Side-chain swaps in a minibinder against a 4VR domain protein

The starting design is a 74-residue, three-helix minibinder that lays mainly its second helix against the target, a 4-vinyl reductase 4VR domain-containing protein. All structures and outcomes here come from computation, and none from experiment.

Target sequence: MINPINKSNENQKSKIPKTGRIGRLARNIEQETNRAILLKVMQDVEQFQSASDKTMKAAWLKGAIERLEKLVDKETAVKIMESCGLECCSSAVRKRAKQLISKSQSIGEFLNKFSAGGYRFNLKDNNTIIGTYNKCYCGQVKHTKETFLTNTYCQCGVGYLRQLFESALDKPVKVELIQSIITGAERCEFIISI

Starting binder: NMTFEDLQQYRADFVAGLRRLRREAERAKRAARGNGEREAELQGEIEDLEDDIEFMLDILSPEELAEVQRLLRQ

On helix 2, binder F55 and I59 rest against target Y119 and Y137, while the acids E47, D48, D51, E54 and D58 pair with target lysines and arginines. On helix 1, binder Y10 meets target K113 and binder F14 meets target R96. Each candidate is made from, and compared with, the working design, meaning the best so far. Swaps always name binder residues.

What's the verdict on E41H+E45A?

Prediction: Neutral, with binding about unchanged, so the starting design stays. Position 41 gives up a backbone hydrogen bond to target T19, and binder E45 only grazed the target. Neither acid seems important.

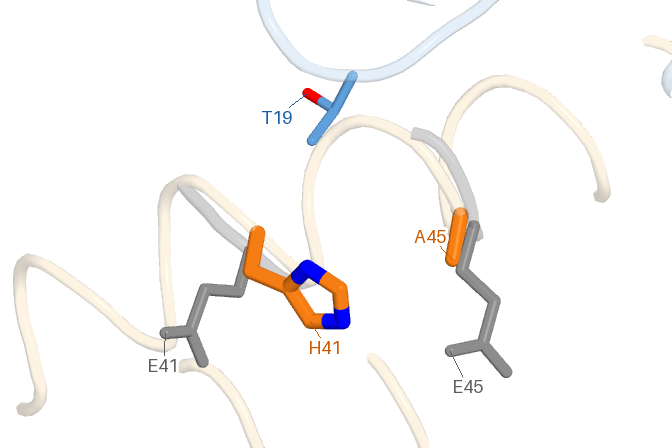
E41H+E45A near target T19, with the old binder laid onto the new pose, old side chains gray, new ones orange and target residues blue. Each close-up shows one of several predicted models, with close polar atoms joined by dashes; a bond that most other predictions lack is treated as absent in the text.

Does Y10E+D51Y reduce the binder's affinity for the target?

Prediction: No, affinity seems to increase greatly, and both swaps enter the working design. Binder E10 adds a salt bridge to target K113. Binder Y51 trades a salt bridge with target R21 for packing against R21, G139 and Q140, keeping a hydrogen bond to Q140. Either the new charge pair or the ring's broad surface could be responsible.

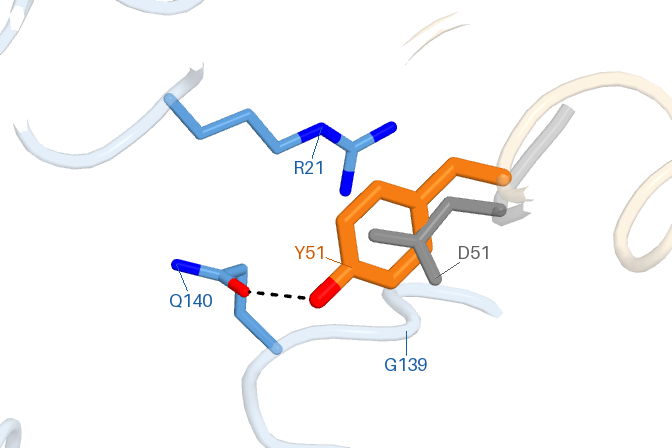
D51Y with target R21, G139 and Q140.

Does Y51Q+D58F confer improved recognition of the target?

Prediction: No, recognition worsens sharply. Binder Q51 hydrogen-bonds to target R21 but leaves G139 and Q140. Binder F58 lies against target Y119 and Y137 but cannot keep the salt bridges to K135 and K142. The binder also shifts, and either loss may contribute.

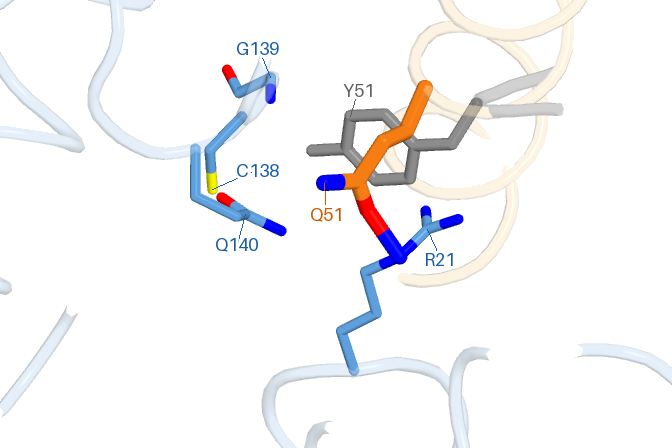
Y51Q with target R21, C138, G139 and Q140.

Should the E10Y+D48E candidate bind worse than the working design?

Prediction: Yes, far worse. Binder Y10 exchanges the salt bridge to target K113 for hydrogen bonds and wider packing, while the longer binder E48 pairs with target R21 as well as R24. These contacts look richer and do not explain the drop.

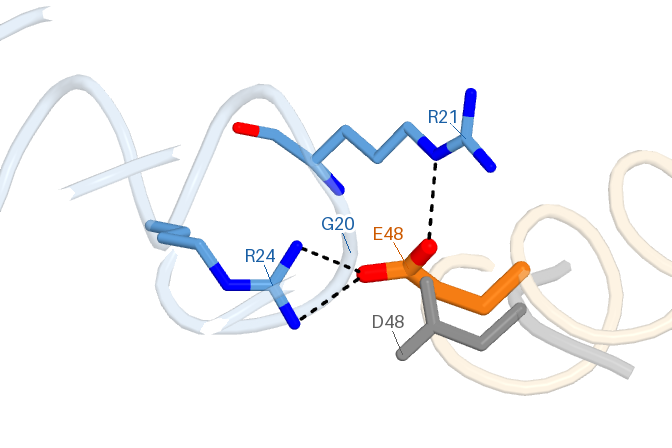
D48E with target G20, R21 and R24.

Would I59V+L60S strengthen the binder's grip?

Prediction: No, it weakens the grip greatly. Binder V59, a carbon shorter, makes a backbone hydrogen bond with target G117 but loses the packing against A116, Y119 and Y137. Binder loop position 60 makes little contact either way. Lost hydrophobic contact is a likely cause, though serine could also unsettle the loop.

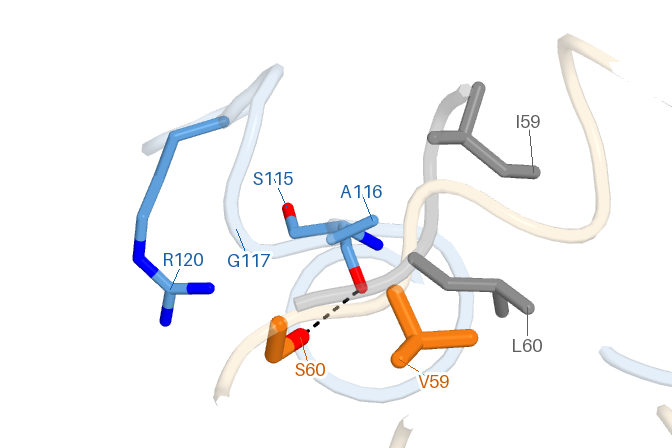
I59V+L60S near target S115, A116, G117 and R120, with the old binder laid onto the new pose.

Relative to the working design, would E10A+D58I raise or lower binding?

Prediction: Lower it, most likely by a lot. Binder A10 only brushes target K113, and binder I58 rests on target Y133 and Y137 with no charge to offer K135 and K142. The binder moves, plausibly because salt bridges vanish from two helices at once.

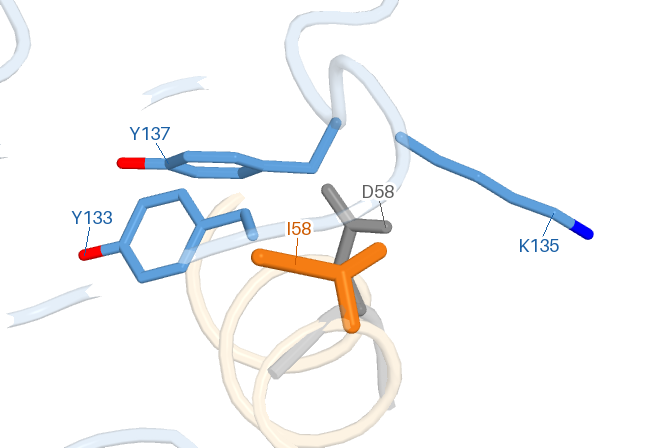
D58I near target Y133, K135 and Y137, with the old binder laid onto the new pose.

What's the verdict on D58I+I59V?

Prediction: Unfavourable, with much weaker binding. The candidate cannot be placed reliably on the target, so its contacts are unknown. Removing the acid that pairs with target K135 and K142 while shortening its hydrophobic neighbour may loosen the end of helix 2.

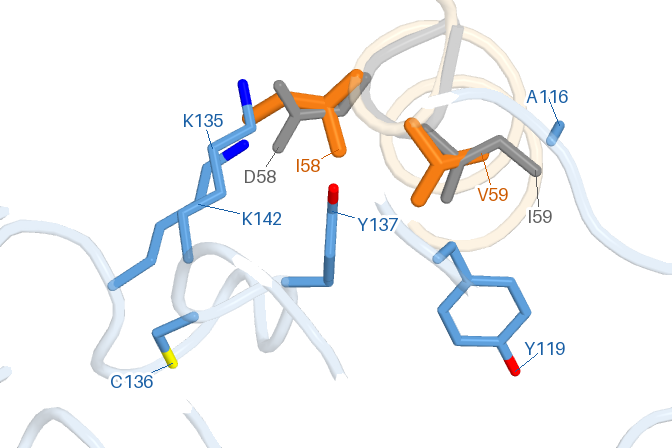
D58I+I59V laid onto the earlier design's pose, near target A116, Y119, K135, Y137 and K142.

Does F14I+S61Q reduce affinity for the target?

Prediction: Yes, affinity seems to fall steeply. The ring of binder F14 lies against target R96, which isoleucine hardly reaches, and binder E10 loses target K113. Binder loop position 61 only skims target G117 before and after. Flat rings suit arginine, so F14I is the likelier cause, though it is not tested alone.

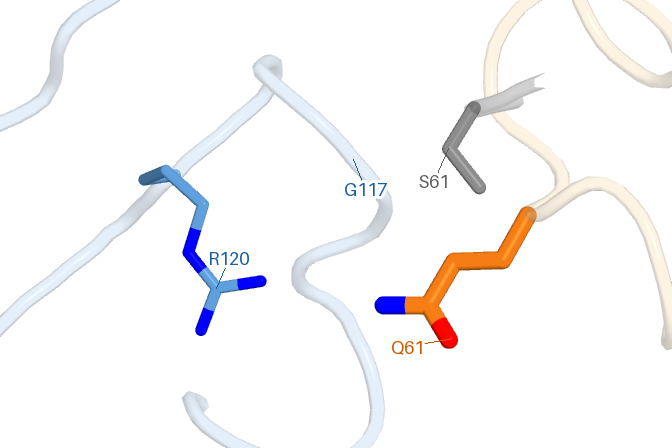
S61Q with target G117 and R120.

Does D6E+Y51D improve recognition of the target?

Prediction: No, recognition worsens. Binder position 6 has no lasting contact in either form. Binder D51 forms salt bridges with target R21 and K54 but loses the ring's packing, and binder E10 parts from target K113. This suggests that covering the surface at position 51 is worth more than matching its charge.

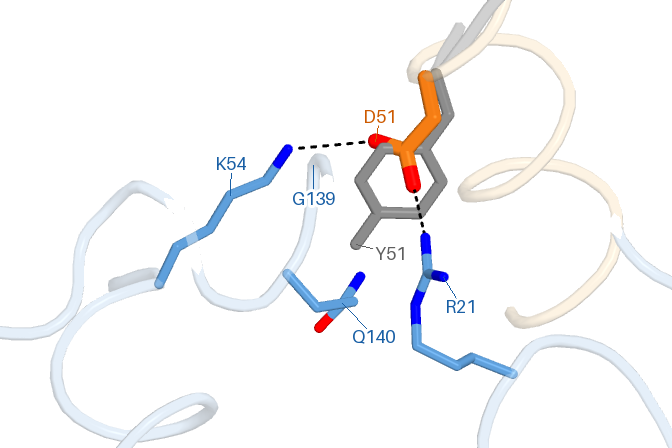
Y51D with target R21, K54, G139 and Q140.

Should Y51S+S61T bind worse than the working design?

Prediction: Yes, much worse. The small binder S51 hydrogen-bonds to target R21 but leaves G139 and Q140 uncovered, binder T61 loses a faint contact, and the binder sits differently. Again, a polar contact seems a poor substitute for the ring.

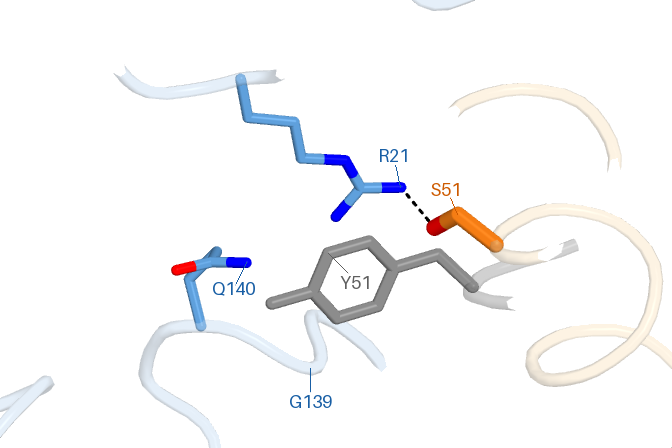
Y51S with target R21, G139 and Q140.

Would L21Q+E24R strengthen how the binder grips the target?

Prediction: Yes, it strengthens binding greatly, and both helix 1 swaps join the working design. Their own contacts do not explain this: binder Q21 grazes target A92 as leucine did, and binder position 24 still has no lasting partner. Elsewhere, binder E10 moves from target K113 to a salt bridge with R96 and contact with L100, binder L7 settles against target K113, and binder D13 loses target K103. The benefit may come indirectly, through how helix 1 sits.

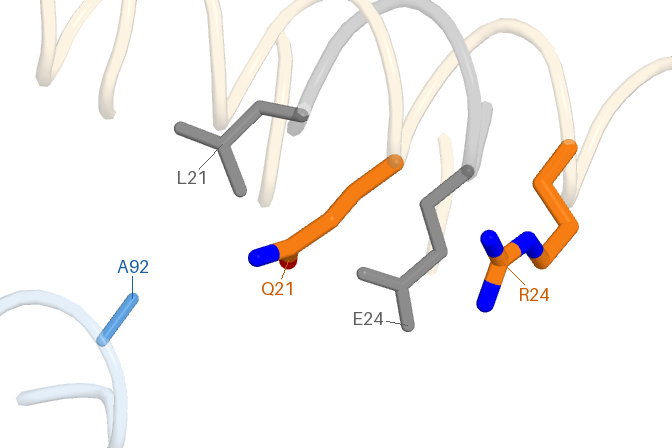
L21Q+E24R near target A92, with the old binder laid onto the new pose.

Would L7V+E54I be expected to raise or lower binding?

Prediction: Neither, so the working design stays. Binder V7 scarcely reaches target K113, and binder I54 gives up salt bridges to target K54 and K142. Both sets of contacts appear dispensable here.

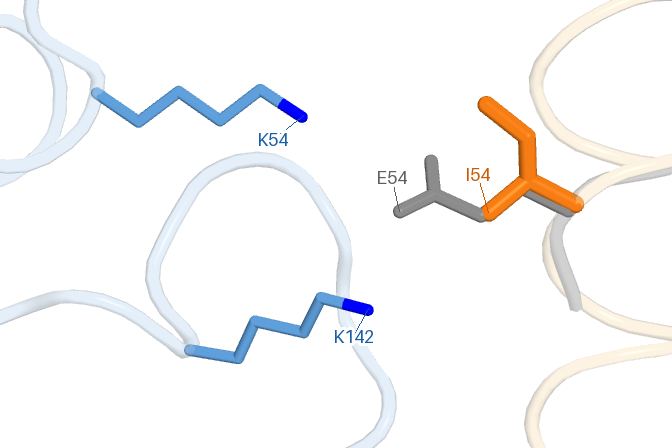
E54I with target K54 and K142.

What's the verdict on D52L+D58E?

Prediction: Neutral, with binding about unchanged. Binder L52 replaces a hydrogen bond to target S90 with packing against V93. Binder E58 keeps the salt bridge to target K142 and still touches K135 and Y137, suggesting that either acid can serve here.

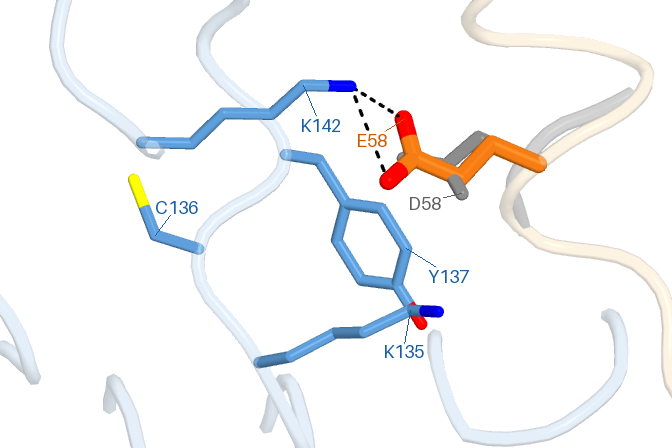
D58E with target K135, C136, Y137 and K142.

Does Q8M+M56F reduce the binder's affinity?

Prediction: No, affinity seems steady. Binder position 8 stays out of the interface, and binder F56 leans on target V93 where methionine leaned on target R96. One packing contact apparently replaces another.

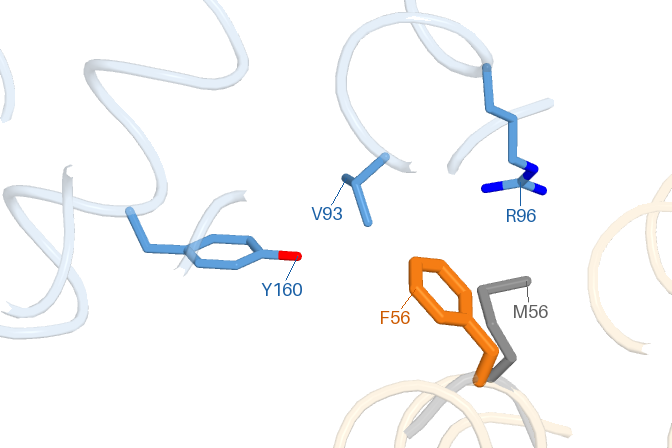
M56F with target V93, R96 and Y160.

Does E10W+G44E confer better recognition of the target?

Prediction: No, recognition worsens. Binder W10 lies against target Q99 and L100 but loses the salt bridge to R96. On helix 2, binder E44 gains salt bridges to target R24 and R27. Losing the acid at position 10 may outweigh those gains, although replacing the glycine could carry its own cost.

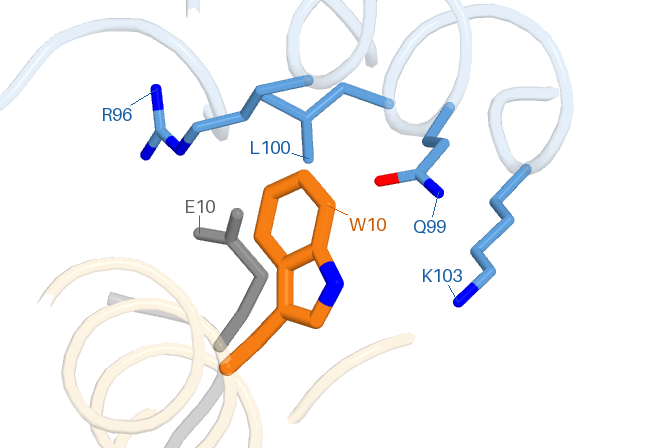
E10W with target R96, Q99, L100 and K103.

Should the Q21K+M56I candidate bind worse than the working design?

Prediction: No, about the same. Binder K21 remains at the fringe of target A92, and binder I56 largely withdraws from target R96. The methionine's packing therefore seems to add little.

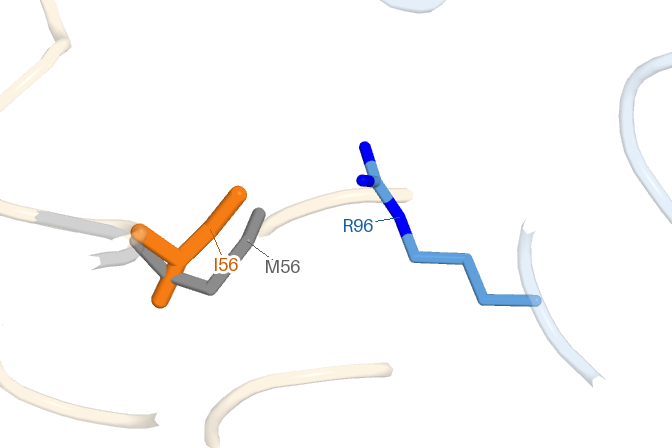
M56I with target R96.

Would E41N+D48Q tighten the grip on the target?

Prediction: No, binding stays roughly where it was. Binder N41 loses a slight touch on target T19. Binder Q48 replaces the salt bridge to target R24 with hydrogen bonds to R24 and the C88 backbone, and rests against S90. Binder Y51 moves from target G139 and Q140 to C88, and the exchanges seem to balance.

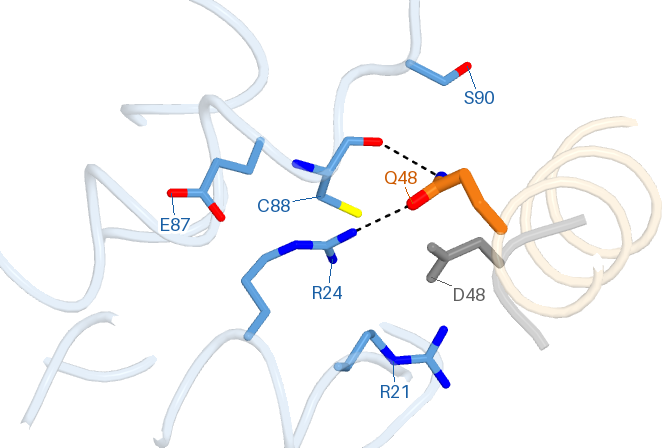
D48Q with target R21, R24, E87, C88 and S90.

The best design overall carries Y10E+L21Q+E24R+D51Y and is predicted to bind far better than the start, in a confidently modelled pose.

Final binder: NMTFEDLQQERADFVAGLRRQRRRAERAKRAARGNGEREAELQGEIEDLEYDIEFMLDILSPEELAEVQRLLRQ

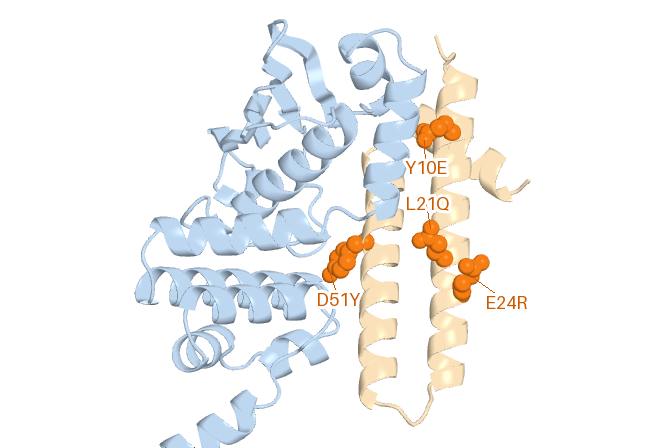
The whole final complex, with the target pale blue, the binder pale orange and side chains that differ from the start as orange spheres.

Against this positively charged surface, the predictions favour a mix of well-placed acids and large packing side chains. On binder helix 2, they favour tyrosine at 51 against target R21, G139 and Q140, an acid at 58 facing target K135 and K142, and isoleucine at 59, which shares target Y119 and Y137 with the untested binder F55. On helix 1, they favour glutamate at 10 and phenylalanine at 14, both meeting target R96, along with the binder pair Q21 and R24, whose help seems indirect. Since swaps come in pairs, each of these assignments is an inference.

Binder positions 41, 52, 54 and 56 appear tolerant of the swaps tried. The changes to avoid, by these predictions, are shrinking binder positions 14, 51 or 59 and replacing the acids at 10 or 58 with uncharged side chains. Extra salt bridges alone are no assurance of better predicted binding.